# Substitutions in a nanobody against a YdeI/OmpD-associated protein

The target is a bacterial YdeI/OmpD-associated family protein.

Target sequence: MTTSAPSSENLKRALQPMPADIGRLLKERHLERAYEMRPAYQRNDYLGWIARAKRADTRQKRIDQMLDELARGDAYMKMEYNGPRE

Starting nanobody, numbered sequentially along the chain: EVQLVESGGGLVQAGGSLRLFCAASGFTVSSYDMAWLRQAPGKRREWVATIFDDGFTMYADSVKDRFTISRDNAKNTVSLQMNSLKPEDTAIYFCARGDPGGTGLGPKEFKYWGQGTQVTVSS

Co-folded model of the target and the binder:
């Protein structure tokens, strides 16, 4: 029996919606579990950070950064991450 | 010449507030990611908050909802409003500039630093 992903009920601000393209990329890269295992603040801050990019190339860089860090499992915004991961 | 000068540190009681300022010269603050980091005695320098060149802000989880990073492009300054201060917030606070297009938050992502300003929170 696996435990559920960390809950978002401790967030103090609204969750950022999951854009369809990012959701599709998580599925295609098999990173949905890795994303769900991140603390709620990281998930929300990743999506907010990506959504606020004003230029398309910046937005793509931010998406690629998140996907790479989820795949590696040891980083969050180029800082060390040692918590649960896939 | 890139320079960053922090000010506004001092001694404050727990529960109190302080506002830190970072005066930048040699570059325009709105063109870079700007950050505050802090170093408590005996600890490594840790990230506190970043304001990205596009205006988005991010905060370390330990300071969310208590600290606010902002910038004043006309004065070429970055500020850190610190509310509900706790003794564990005691540290030297540094202003730092990131490279254009950077995506990192940790200390290794910054090459330009101010001298720091001491914040001491008494219980």

Every structure and outcome here is a computed prediction, not a measurement.

## F56Y

F56Y, in the binder's CDR2, outperforms the starting design in silico and is carried forward. Phe56 rests against target Gly48 and Arg52. Tyr56 keeps the Arg52 contact, trades Gly48 for target Arg13 and hydrogen-bonds to target Asp45. The gain may come from adding a polar tip while preserving a ring that can lie against arginine.

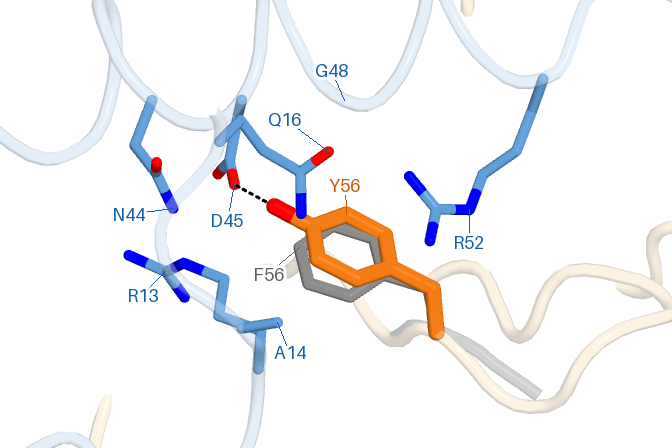
F56Y, with the old side chain in gray overlaid on the new in orange, and target residues including Arg13, Asp45 and Arg52 in blue. The close-ups each come from a single predicted structure, whose polar contacts are dashed; the description keeps to bonds found in a majority of the models.

## F52W and L105F

Combining F52W in CDR2 with L105F in CDR3 heavily underperforms the best design so far in silico. Binder Phe52 touches target Trp49 and Arg52, whereas Trp52 keeps only Trp49. Phe105 retains leucine's backbone hydrogen bond to target Met77 and adds contact with target Met79. Among other shifts, binder Pro100 loses a backbone hydrogen bond to target Arg62. The larger rings may disturb the fit, though neither is tested alone.

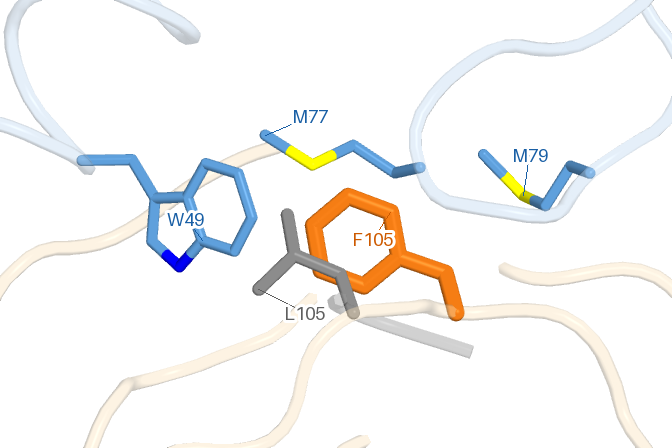
L105F beside target Trp49, Met77 and Met79.

## D54W and E109W

With D54W in CDR2 and E109W in CDR3, the design falls far behind in silico. Binder Asp54 forms a salt bridge with target Arg52, and binder Glu109 another with target Lys78. Neutral, bulky tryptophan can replace neither charge pair, a plausible reason why the variant cannot be placed reliably on the target.

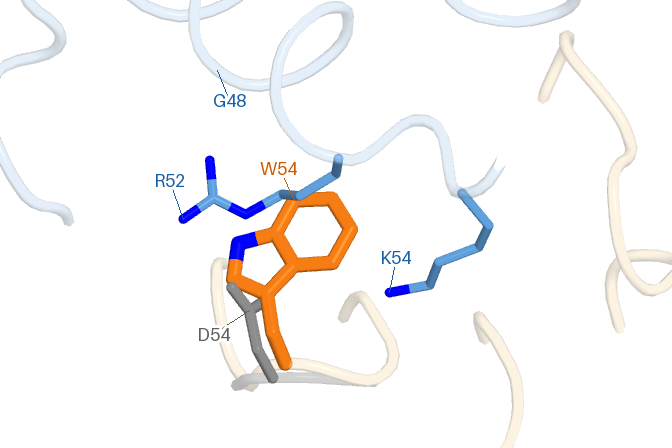
D54W overlaid on the earlier pose, near target Gly48, Arg52 and Lys54.

## D54S and G104K

D54S and the CDR3 substitution G104K together underperform by a wide margin, with no dependable binding mode predicted. Serine gives up the charge that pairs with target Arg52. Binder Gly104 only grazes target Trp49, Met77 and Lys78, so a lysine there might crowd them or repel Lys78.

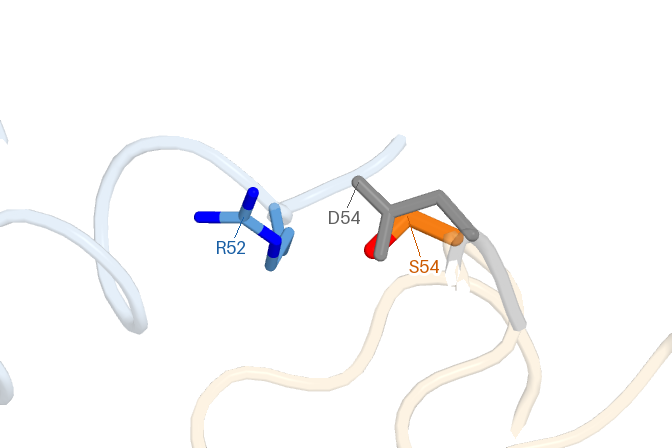
D54S overlaid on the earlier pose, beside target Arg52.

## F52Y and G104H

The design carrying F52Y and G104H greatly underperforms in silico, and its placement is uncertain. Tyrosine adds a hydroxyl to the ring lying against target Trp49 and Arg52, while histidine adds a whole ring near target Trp49, Met77 and Lys78. Either addition could be short of room.

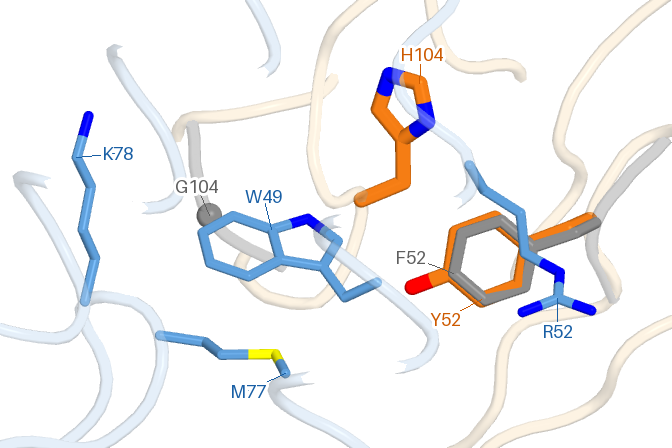
F52Y and G104H on the earlier pose, with target Trp49, Arg52, Met77 and Lys78.

## Y56R and Y59F

Two CDR2 substitutions, Y56R and Y59F, sharply underperform the best design so far and yield no convincing predicted complex. Binder Tyr56 sits against target Arg13 and Arg52, where another positive charge is probably unwelcome. Binder Tyr59 has no lasting target contact, although an indirect effect remains possible.

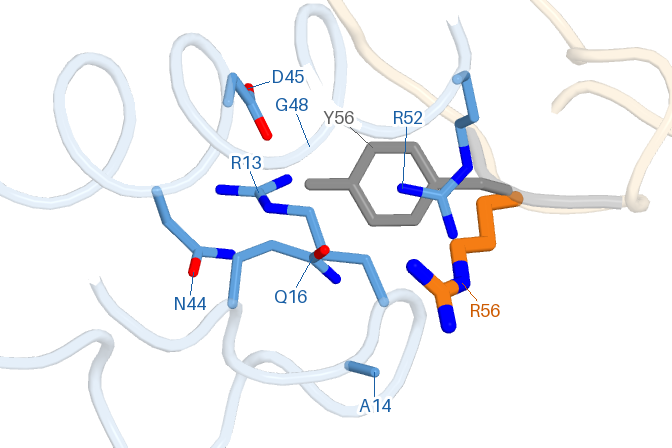
Y56R on the earlier pose, near target Arg13, Asp45 and Arg52.

## D54Y and G106Y

Pairing D54Y with G106Y in CDR3 brings a large drop in silico and leaves the binding geometry unresolved. Tyr54 cannot supply aspartate's salt bridge to target Arg52. Binder Gly106 lightly brushes target Met77 and Met79, and a tyrosine there may add too much bulk or restrict the loop.

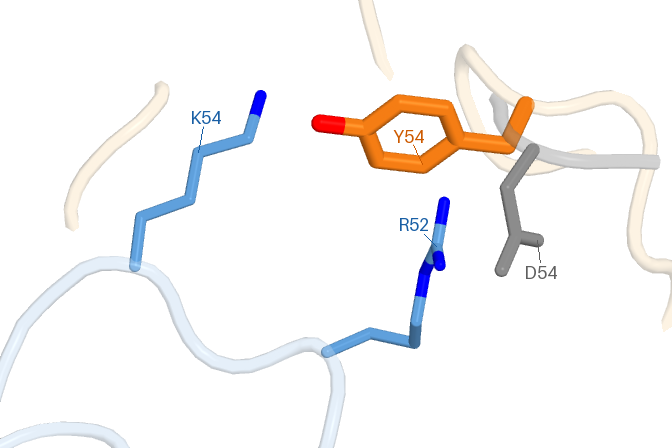
D54Y beside target Arg52 and Lys54.

## G101A and F110Y

G101A and F110Y, both in CDR3, outperform the best design so far in silico and join F56Y. Binder Gly101 skims target Thr58 and Arg62, and Ala101 skims only Thr58. Neither ring at binder position 110 steadily touches the target. Binder Glu109 gains packing against target Lys78, but contacts at the substituted positions do not explain the improvement.

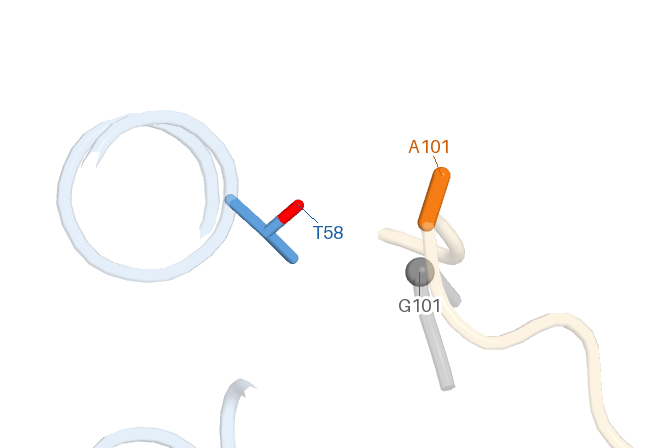
G101A near target Thr58.

## Y59N and E109G

Y59N with E109G underperforms severely, and the prediction finds no trustworthy arrangement. Glycine removes both the packing and the salt bridge between binder Glu109 and target Lys78. That loss is a likely contributor, though binder Tyr59 might support the nanobody's own structure.

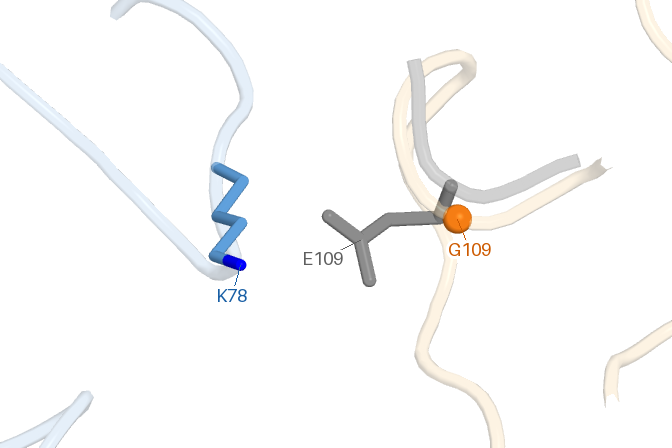
E109G on the earlier pose, beside target Lys78.

## Y56F and T103Q

The reversion Y56F, combined with T103Q in CDR3, underperforms in silico. In the best design so far, Tyr56 leans only on target Arg52; Phe56 also reaches target Gly48 and Trp49. Gln103 keeps threonine's contact with target Lys61 and gains a backbone hydrogen bond to target Gln65, but loses the hydrogen bond to target Lys78. That loss may outweigh the new contacts, though the two substitutions cannot be separated here.

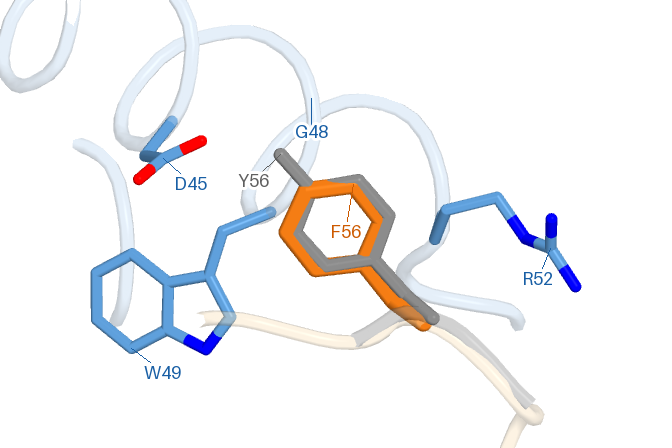
Y56F, old binder overlaid on the new pose, with target Asp45, Gly48, Trp49 and Arg52.

## T103W

On its own, T103W underperforms by a large margin in silico. Trp103 loses the hydrogen bond to target Lys78 and hardly reaches target Lys61. The binder shifts: its Pro100 and Gly102 lose backbone hydrogen bonds to target Arg62, and its Phe52 leaves target Arg52, although its Lys64 gains a salt bridge to target Asp45. The indole appears too large for this site.

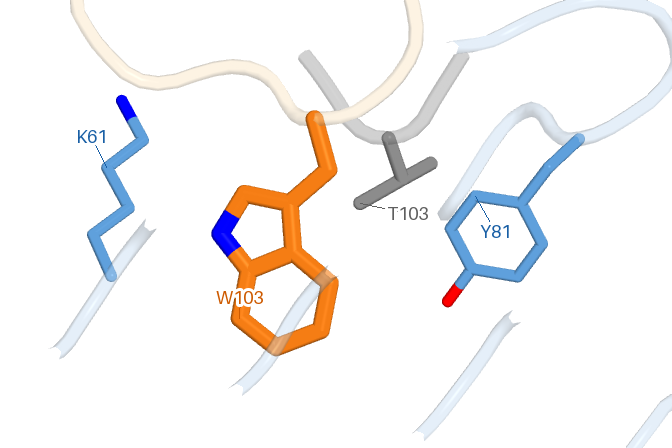
T103W, old binder overlaid on the new pose, with target Lys61 and Tyr81.

## Y56Q and T103M

Together, Y56Q and T103M fall far short of the best design so far, with no reliable predicted placement. Gln56 lacks the ring that lies against target Arg52, and Met103 lacks the hydroxyl that bonds to target Lys78. Either loss could account for the result.

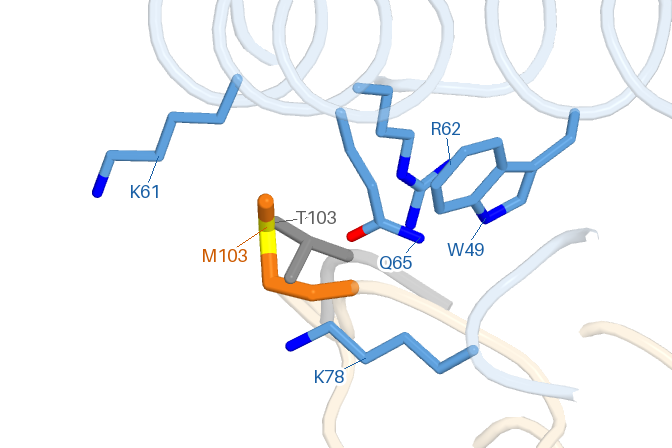
T103M among target Trp49, Lys61, Arg62, Gln65 and Lys78.

## T57I and D99P

T57I in CDR2 and D99P in CDR3 outperform the best design so far in silico, and both are kept. Thr57 has no steady target contact, and Ile57 only brushes target Asp45. Pro99 gives up aspartate's faint contact with target Arg62.

The larger changes occur elsewhere. Binder Asp54 moves its salt bridge from target Arg52 to Arg62 and gains a backbone hydrogen bond with Arg52, while binder Tyr56 settles against target Asp45. Binder Phe52 loses contact with target Arg52, and binder Asp53 loses its salt bridge to target Lys54. The pair may work by reshaping the loops, as proline restricts a backbone, but neither can be credited alone.

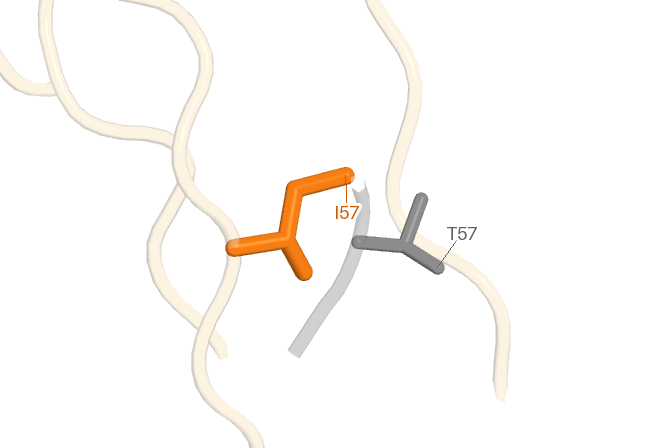
T57I, with no target residue close enough to draw.

## G55F

G55F in CDR2 underperforms drastically in silico, leaving no credible placement on the target. Binder Gly55 makes only glancing contact with target Arg52 and lies between binder Asp54 and Tyr56, which both rest against that arginine. A phenyl ring may crowd this spot, or the loop may need a backbone shape that glycine adopts most easily.

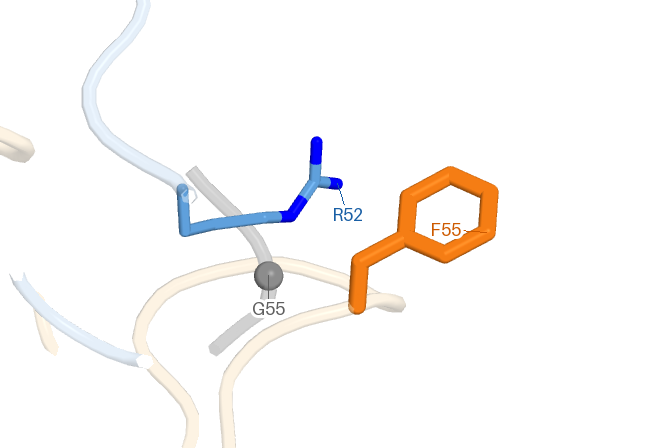
G55F overlaid on the earlier pose, beside target Arg52.

## T103S

T103S performs about level with the best design so far in silico, so Thr103 stays. Serine preserves the hydrogen bonds to target Gln65 and Lys78 and the contact with target Trp49, while losing packing against target Lys61 and Gln65. This suggests that threonine's hydroxyl matters more than its methyl group.

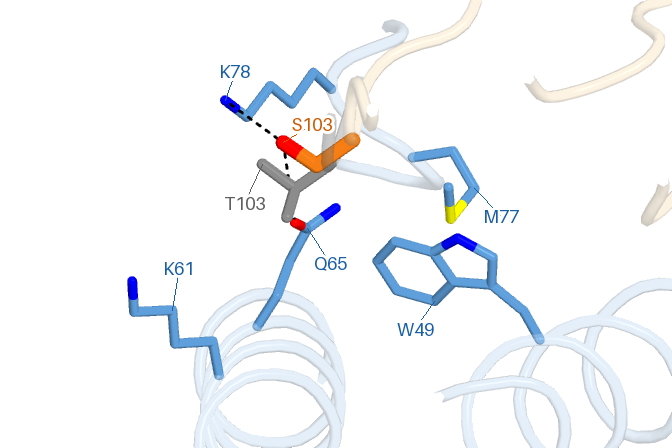
T103S among target Trp49, Lys61, Gln65, Met77 and Lys78.

## T103H

With T103H, the nanobody underperforms the best design so far in silico. His103 still touches target Trp49 and keeps the backbone hydrogen bond to target Gln65. It loses packing against target Lys61 and Gln65, along with the side-chain hydrogen bonds to Gln65 and Lys78. Since serine sheds the same packing at little cost, the missing hydrogen bonds or the added bulk are the likelier cause.

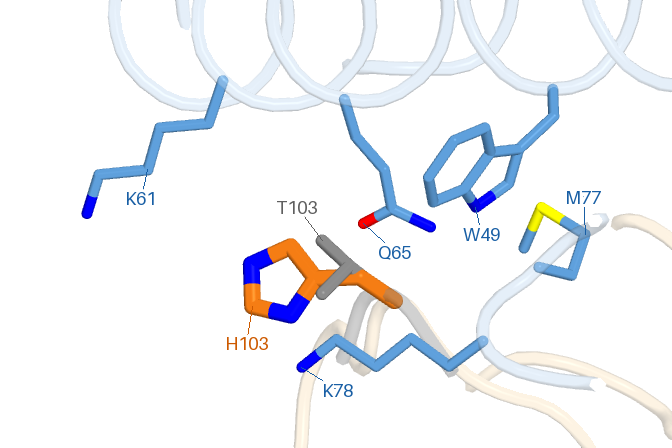
T103H among target Trp49, Lys61, Gln65, Met77 and Lys78.

## The final design: F56Y, T57I, D99P, G101A and F110Y

The best design overall carries these five substitutions. It far outperforms the starting nanobody in silico, and its interface is predicted with confidence.

Final sequence: EVQLVESGGGLVQAGGSLRLFCAASGFTVSSYDMAWLRQAPGKRREWVATIFDDGYIMYADSVKDRFTISRDNAKNTVSLQMNSLKPEDTAIYFCARGPPAGTGLGPKEYKYWGQGTQVTVSS

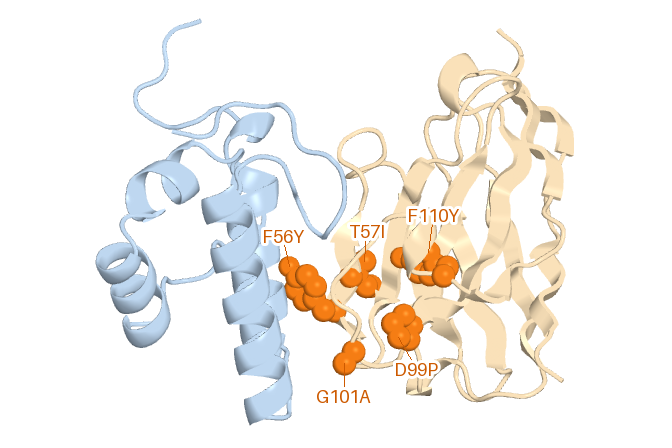
The final complex, with the target in pale blue, the binder in pale orange and the substituted side chains as orange spheres.

## What this target wants from a binder

In CDR2, the predictions favor Phe52 against target Trp49, an acidic Asp54 beside target Arg52 and Arg62, and Tyr56, whose ring lies along a target helix while its hydroxyl reaches target Asp45. Binder Met58 adds packing against target Asp45, Trp49 and Met77.

In CDR3, they favor a small hydroxyl-bearing residue at position 103, threonine or serine, that hydrogen-bonds to target Gln65 and Lys78. Binder Leu105 bonds through its backbone to target Met77 and covers Met77 and Met79. The framework contributes too, with Trp47 against target Met79, and Asp61 and Lys64 against target Tyr41.

The clearest predicted penalties come from large rings at binder positions 55 and 103. Paired substitutions also argue, less directly, against enlarging binder Phe52, Gly104 or Gly106, removing the ring at position 56, or neutralizing Asp54 or Glu109, although Glu109 is not among the final design's main contacts.